A minibinder against a BrnT family toxin from Rhizobiaceae

The target was a BrnT family toxin from Rhizobiaceae, or possibly one domain of it, and the starting design was a helical minibinder of 94 residues. Every structure and binding outcome described here was computed, and none was measured in an assay.

Target sequence: MRIVFDEIKRRSNIQKHGYDFDLIEHSFFVAARIFEAKQGRKVAIGPIGPNLISVIFVPLGREGLSVLSMRRASKKERRAYGIV

Starting design: SAEEEFVNAVEKIKKKLKKVVKDKKIVKKVIKYLKNEQYPEAYDLVEKVIKEMELSKKEKKILWKAEDDITWLMVLVGSGKIKNLEEAIKKVEN

Folding the sequences together gives this model.
């Protein structure tokens, strides 16, 4: 599996949220709870260190994904993660 | 109920957008995307507004919270807890 992202979006995310996409490893997605509505973007909620993190991503075929946003999970997202 | 949470989230998005975005056509377009389950399109339109309008820091934060609400809608719908999404969508009409 390959994790990719736009460099401009990576820097924007650091400025907006304080999180660097480079912190994301494959193990994050393995352990995360993944939510998808109808349209092809997904939300992964899972731990990175002491924080519960929300990542918006798009699958790229069977072998990769593109990260679009990364931030601390909201209160509602933390609740959704803990339900099951 | 999960249906009530959906309606409340869309209403919160609408309220936040109306506080910052004066062009009612843009607000209506975001809501139309949400009712059509086009959450990426709704999110990206809010991002476009943030990039193109001259906004105060406070106004940018309001729109960032609207984006978070859109992300929550994706999580809520994706959770499978909404039994009748079409009925929830119908209740969103302003």
């Amino acid at each position: 599996m390959r994790i990719v992202f736009d460099e401009i979006k990576r820097r924007s995310n650091i400025q907006k949220h304080g999180y660097d996409f480079d912190l994301i490893e494959h193990s994050f997605f393995v352990a995360a709870r993944i939510f998808e509505a109808k349209q092809g973007r997904k939300v992964a909620i899972g731990p990175i260190g002491p924080n519960l993190i929300s990542v918006i991503f798009v699958p790229l075929g069977r072998e990769g994904l593109s990260v679009l946003s990364m931030r601390r999970a909201s209160k509602k997202e933390r609740r959704a993660y803990g339900i099951v | 109920s999960a249906e009530e949470e959906f309606v409340n989230a869309v209403e919160k998005i609408k309220k936040k957008l109306k506080k910052v975005v004066k062009d009612k056509k843009i607000v209506k377009k975001v809501i139309k995307y949400l009712k059509n389950e086009q959450y990426p399109e709704a999110y990206d339109l809010v991002e476009k507004v943030i990039k193109e309008m001259e906004l105060s820091k406070k106004e940018k934060k309001i729109l960032w919270k609207a984006e978070d609400d859109i992300t929550w809608l994706m999580v809520l719908v994706g959770s499978g807890k909404i039994k009748n999404l079409e009925e929830a969508i119908k209740k969103v009409e302003n």

The binder sat on the target's strands, mainly through its third and fourth helices. From helix 4, T71, M74, V75 and S79 covered a hydrophobic patch formed by target F35, V43, I45 and I56, and Y43 joined them from helix 3. Binder E37, Y39 and P40 met the target segment running from A37 to R41. Salt bridges linked binder D44 to target R41, binder E47 and E67 to target K16, and binder D68 to target R71. The binder's W64 and W72 rested against target K16 and K76, respectively.

Each candidate was made from the running best and compared with it. Substitutions always refer to the binder.

1. The first candidate combined P40V and Y43R in helix 3. P40 had rested against target Q39 and R41, and Y43 against target I56. Introducing the pair brought a large decline in predicted binding, and the starting design was retained. No reliable pose emerged. Losing the proline's rigidity or bringing a positive charge to a basic surface could each have been responsible.

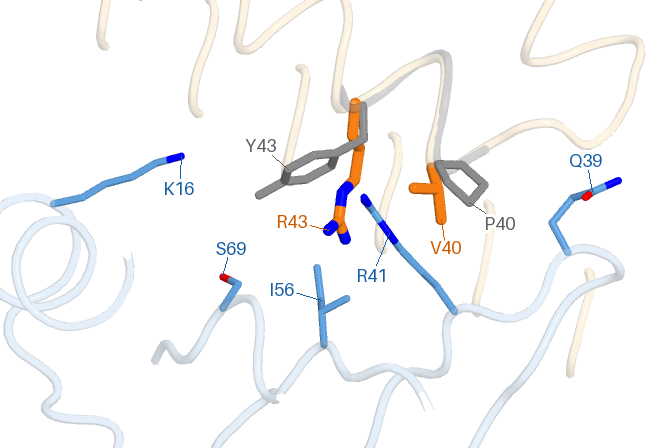
P40V and Y43R are laid onto the earlier pose near target Q39, R41 and I56, with old side chains in gray, new ones in orange and target residues in blue. Throughout, dashed lines are the polar contacts of just the one model drawn; the text counts only contacts that most of the models share.

2. Next came K19E and T71Q. K19, in helix 1, had no lasting contact with the target, while T71, in helix 4, lay against target V43 and I56. The predicted call was enhanced binding, and both were carried forward. Q71 kept the contact with I56 and hydrogen-bonded to target S54, R71 and E77, whereas E19 made no steady contact. A longer side chain that both donates and accepts hydrogen bonds probably suited this polar border of the patch, although T71Q was not tested alone.

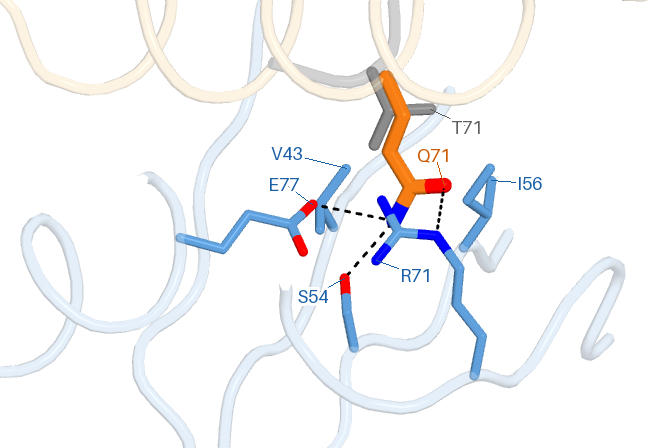
T71Q is shown with target V43, S54, I56, R71 and E77.

3. D69E lengthened a helix 4 side chain that had made no steady target contact. The variant was predicted to bind better and became the running best. E69 formed a salt bridge with target K76. Since the charge was unchanged, the extra methylene group probably supplied the reach that aspartate lacked.

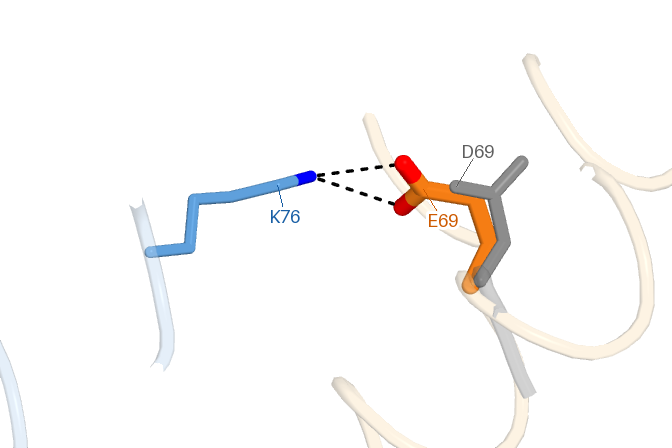
D69E is shown with target K76.

4. This candidate joined Q38K, I50T and Q71V. Neither Q38, in the loop before helix 3, nor I50, within that helix, had steadily touched the target, while Q71 held the hydrogen bonds to target S54, R71 and E77. In the computed evaluation the set hurt binding, and it was dropped. V71 lay against target V43, I56 and R71 without those bonds. The other new residues made no lasting contact, though binder E37 gained a salt bridge to target K38. The lost hydrogen bonds were a likely cost, but I50T might also have disturbed the binder's own packing.

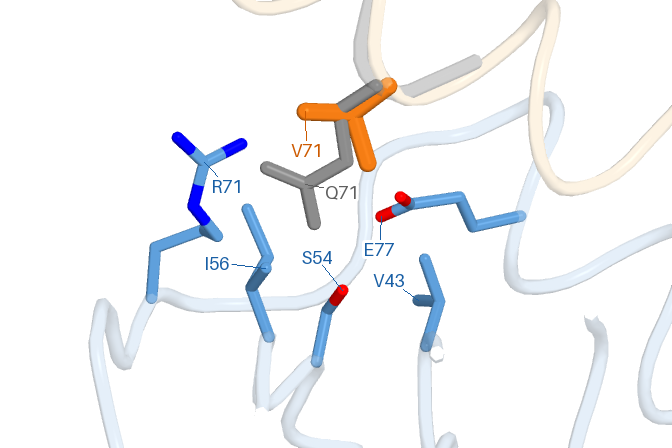
Q71V is shown with target V43, S54, I56, R71 and E77.

5. Q38K was then made alone, replacing the loop glutamine that had no steady partner on the target. It was predicted to be about neutral for binding and was not adopted. The lysine found no partner either, and the salt bridge from binder E37 to target K38 reappeared without evident benefit. This suggested that the previous decline had come from I50T, Q71V or both.

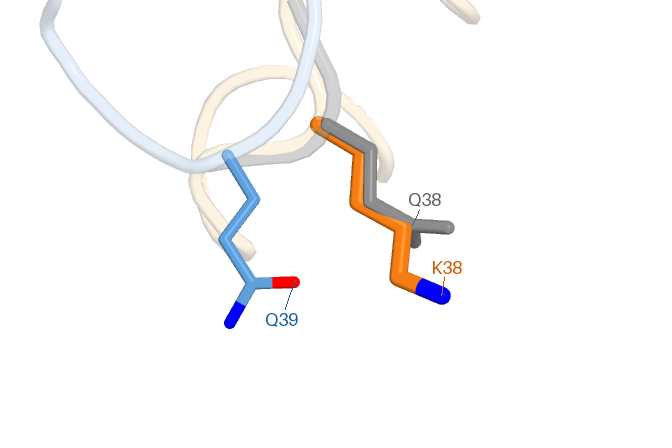
Q38K is shown beside target Q39.

6. P40D was paired with W64D. P40 had lain against target R41, and W64, in helix 4, against target K16. In silico, affinity fell far below that of the running best, and the pair was discarded. The complex could not be modelled with confidence. Although both aspartates replaced residues next to positive charges, any attraction apparently failed to make up for the shape and packing of the rings removed.

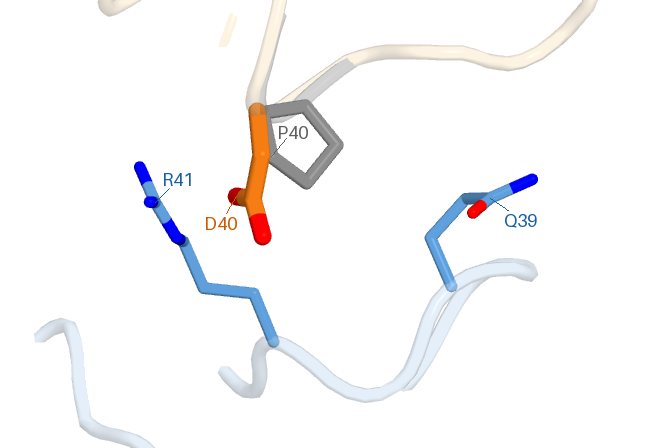
P40D is laid onto the earlier pose beside target Q39 and R41.

7. G78N added a side chain in helix 4, where the glycine had only grazed target F35, E36 and A37. Introducing it produced a steep decline in predicted binding, and the glycine stayed. No dependable pose was found. The helix probably passed too close to the target strand to accommodate asparagine, so even a residue with little contact could matter.

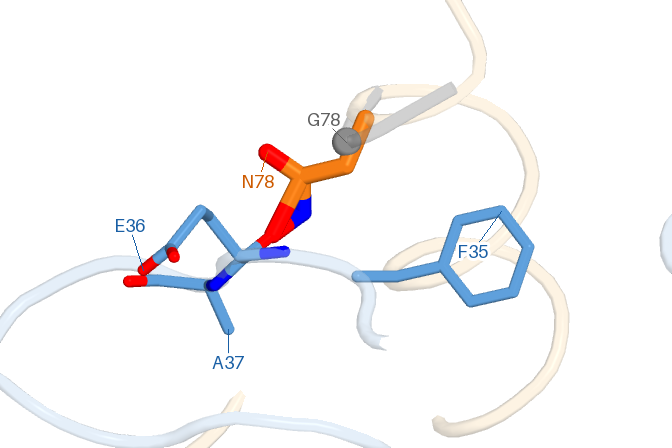
G78N is shown with target F35, E36 and A37.

8. The next candidate carried E5R, E37I and E69S. E5, in helix 1, had no steady contact, the loop residue E37 brushed target K38, and E69 paired with target K76. The predicted call was greatly reduced binding, and none was kept. The pose was too uncertain to interpret. Each substitution removed a negative charge, plausibly weakening attraction to a site rich in lysine and arginine, but their effects could not be separated.

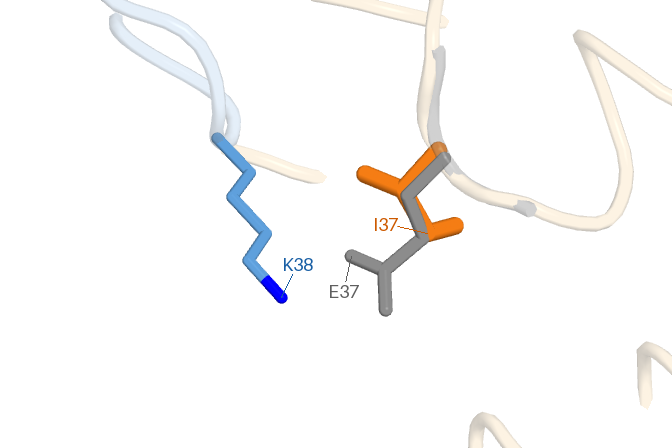
E37I is laid onto the earlier pose beside target K38.

9. Y39L and D44R both altered helix 3, where Y39 had rested on target A37 and D44 had formed a salt bridge with target R41. The variant was predicted to bind far worse and was dropped. L39 scarcely reached A37, and R44 put a positive charge against R41. Binder E47 lost its bridge to target K16 and binder Q71 its bond to target E77, although binder E37 gained the bridge to target K38. Repulsion at position 44 was a likely cause, perhaps compounded by losing the aromatic ring at 39.

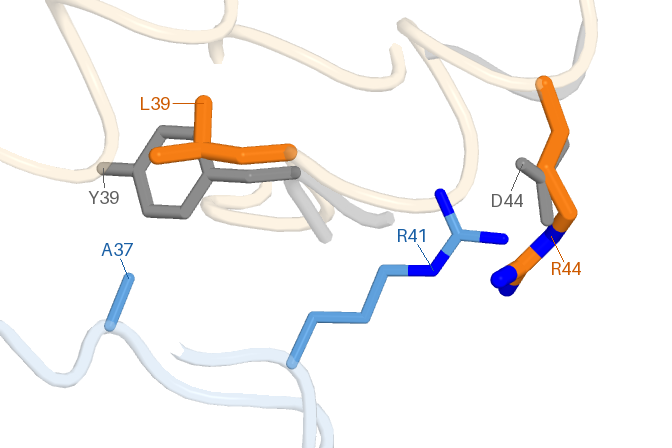
Y39L and D44R are shown with target A37 and R41.

10. E5D, Y43F and D68N were made together. E5 had no lasting contact, Y43 lay on target I56, and D68, in helix 4, formed a salt bridge with target R71. When evaluated by computation, the combination hurt binding, so the running best stood. D5 made no steady contact and F43 still met I56, while N68 touched R71 with a hydrogen bond in place of the salt bridge. Binder M74 gained contact with target R41, but binder Q71 lost its bond to target E77. The weakened polar network offered one explanation, though the missing tyrosine hydroxyl could also have mattered.

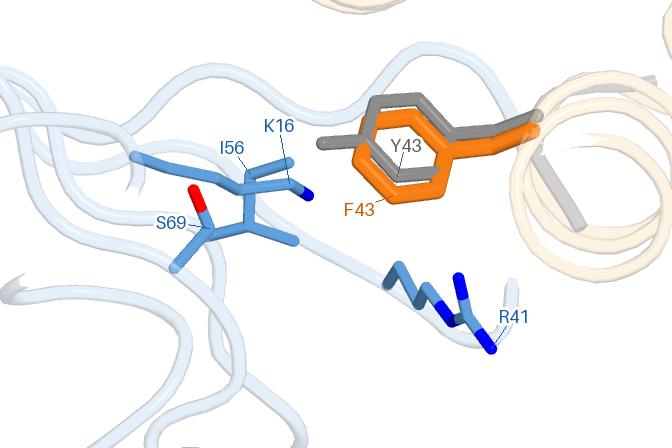
Y43F is shown with target K16, R41, I56 and S69.

11. P40D was tried by itself, replacing the proline that lay against target R41. It was a large predicted loss for binding and was not kept. D40 formed a salt bridge with R41 and a backbone hydrogen bond to target Q39, but the binder shifted. Despite further new contacts with target K38 and Q39, binder Y39 left target A37, binder Y43 left target I56, and binder D44 lost its own bridge to R41. Proline, well suited to the first turn of a helix, had probably helped hold the original arrangement.

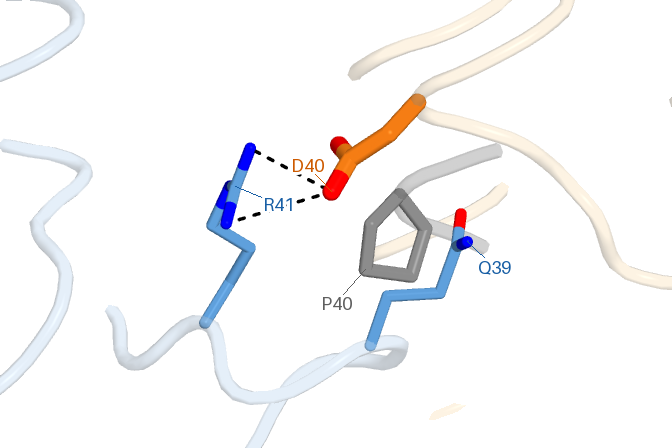
P40D is shown with target Q39 and R41.

12. Q38K, Y39F and E41S changed the start of helix 3 and the loop before it. Y39 had rested on target A37, while Q38 and E41 had no steady contacts. In silico, affinity improved over the running best, and all three were carried forward. Binder K38 now touched target Q39, and S41 hydrogen-bonded to it, including through the backbone. F39 lay against target K38, which also formed a salt bridge with binder E37. Binder P40 extended its contacts to target A37 and K38, while binder V77 lost contact with A37. The segment seemed to fit the target more closely. Because Q38K alone had been neutral, the gain presumably needed Y39F, E41S or both.

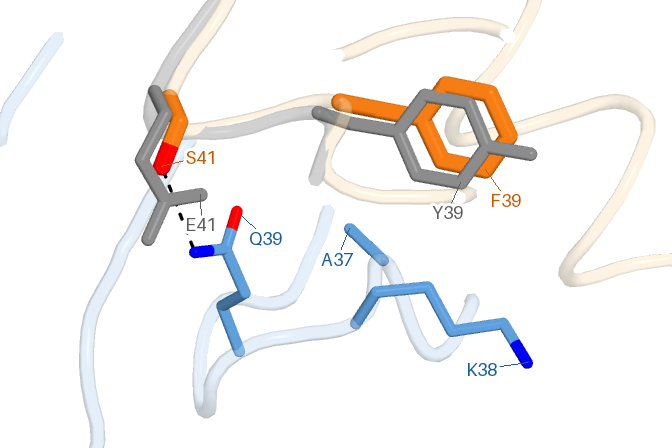
Y39F and E41S are shown with target A37, K38 and Q39.

13. W72Y and V75Q were combined in helix 4. W72 had lain against target K76 and E77, and V75 against target F35, V43 and I45. Introducing them gave a large drop in predicted binding, and both were set aside. No convincing pose was obtained. A polar amide was probably a poor match for the hydrophobic patch, and the smaller ring at 72 may have added to the loss.

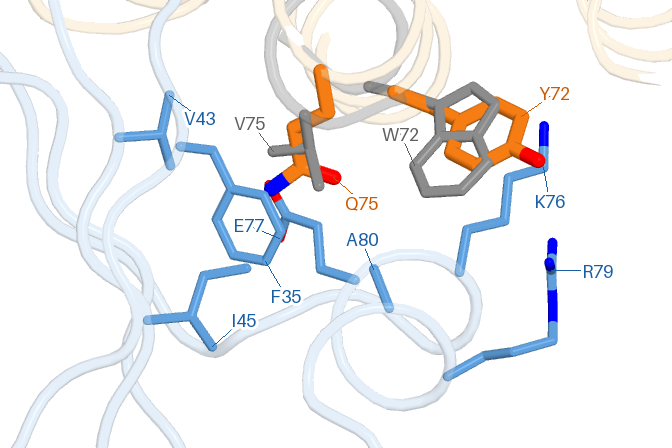
W72Y and V75Q are laid onto the earlier pose near target F35, V43, I45, K76 and E77.

14. P40E was paired with V75E. P40 had by now touched target A37, K38, Q39 and R41, and V75 sat on target F35, V43 and I45. The predicted call was sharply reduced binding, so the running best was unchanged. In a shifted pose, E40 formed a salt bridge with target R41. E75 left F35 and I45, paired with target R71 and hydrogen-bonded to target Y81, but also approached the like charge of target E77. Binder E37 lost its hold on target K38. The new polar contacts apparently could not replace the original close fit.

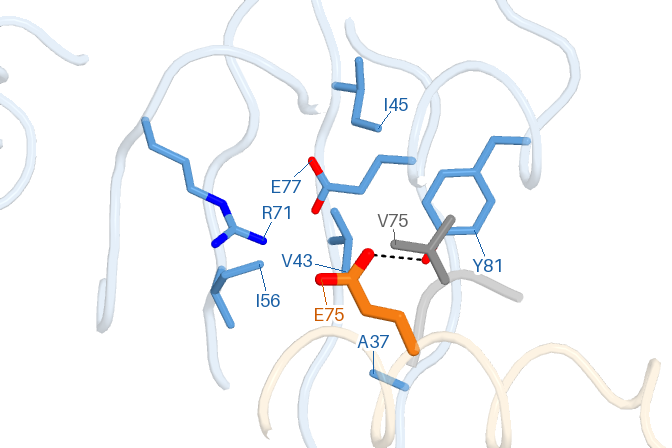
V75E is shown with target V43, I45, R71, E77 and Y81.

15. E37Q altered the loop glutamate that lay against target K38 and formed a salt bridge with it. The variant was predicted to bind much more weakly and was dropped. It yielded no trustworthy pose. Glutamine is close to glutamate in size, so the result pointed to the negative charge, even though gaining this bridge had not visibly helped candidate 5.

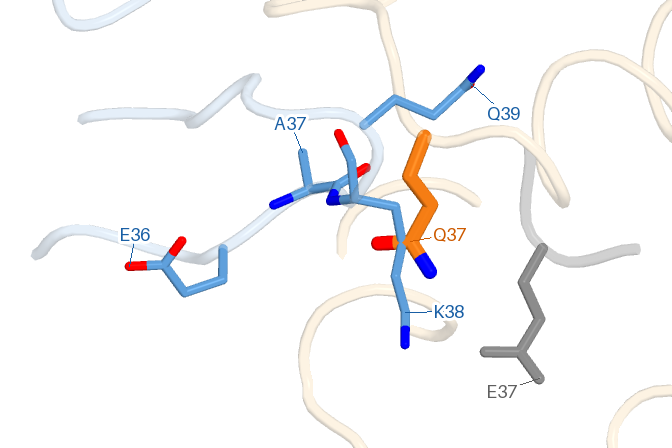
E37Q is laid onto the earlier pose near target E36, A37, K38 and Q39.

16. K38E and F39V were made together. Binder K38 had touched target Q39, and binder F39 had lain against target K38. In the computed evaluation the pair hurt binding severely, and it was not adopted. With no reliable pose, the cause remained uncertain. Valine may have been too small to replace the ring, in keeping with the leucine variant, or the charge reversal may have unsettled the loop.

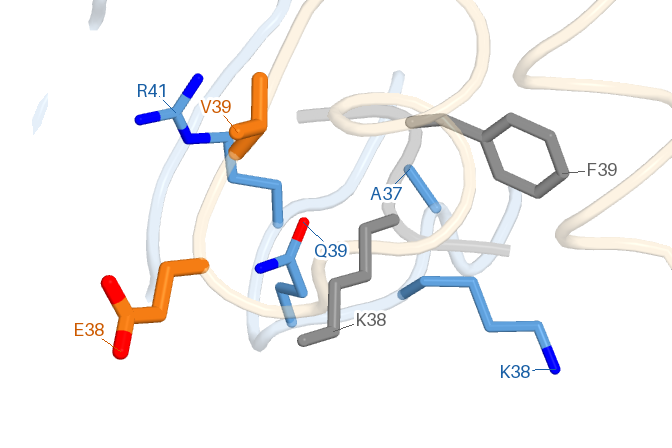
K38E and F39V are laid onto the earlier pose near target A37, K38, Q39 and R41.

The best design overall was candidate 12, which carried K19E, Q38K, Y39F, E41S, D69E and T71Q. It had a confidently modelled interface and was predicted to bind far better than the starting design.

Final design: SAEEEFVNAVEKIKKKLKEVVKDKKIVKKVIKYLKNEKFPSAYDLVEKVIKEMELSKKEKKILWKAEDEIQWLMVLVGSGKIKNLEEAIKKVEN

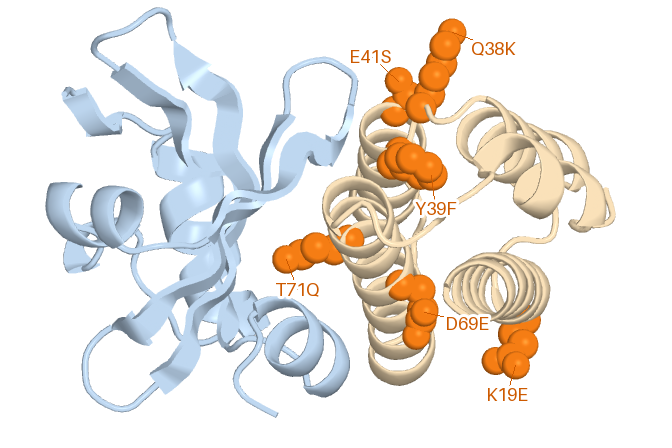
The whole final complex is shown with the target in pale blue, the binder in pale orange and the side chains that differ from the start as orange spheres.

For this target, the predictions favored a hydrophobic center with acidic residues around it. In the center, binder V75, M74 and Y43 covered the patch of target F35, V43, I45 and I56, while glycine at 78 appeared to allow a close approach. Glutamine at 71 suited the polar border at target S54, R71 and E77. At the start of helix 3, the favored arrangement was an aromatic ring at 39, proline at 40 and serine at 41, fitted against target A37 to R41.

Around the center, binder E37 paired with target K38, D44 with target R41, E47 and E67 with target K16, D68 with target R71, and E69 with target K76, where glutamate was preferred to aspartate. Binder W64 and W72 lay along the target's lysines. Single substitutions argued most directly against asparagine at 78, aspartate at 40 and loss of the charge at 37. Combined substitutions also cautioned against polar residues at 75, aliphatic residues at 39, smaller side chains in place of the tryptophans, and neutralizing or reversing the other interface acids. New salt bridges were not favored when they came with a shift away from the established fit.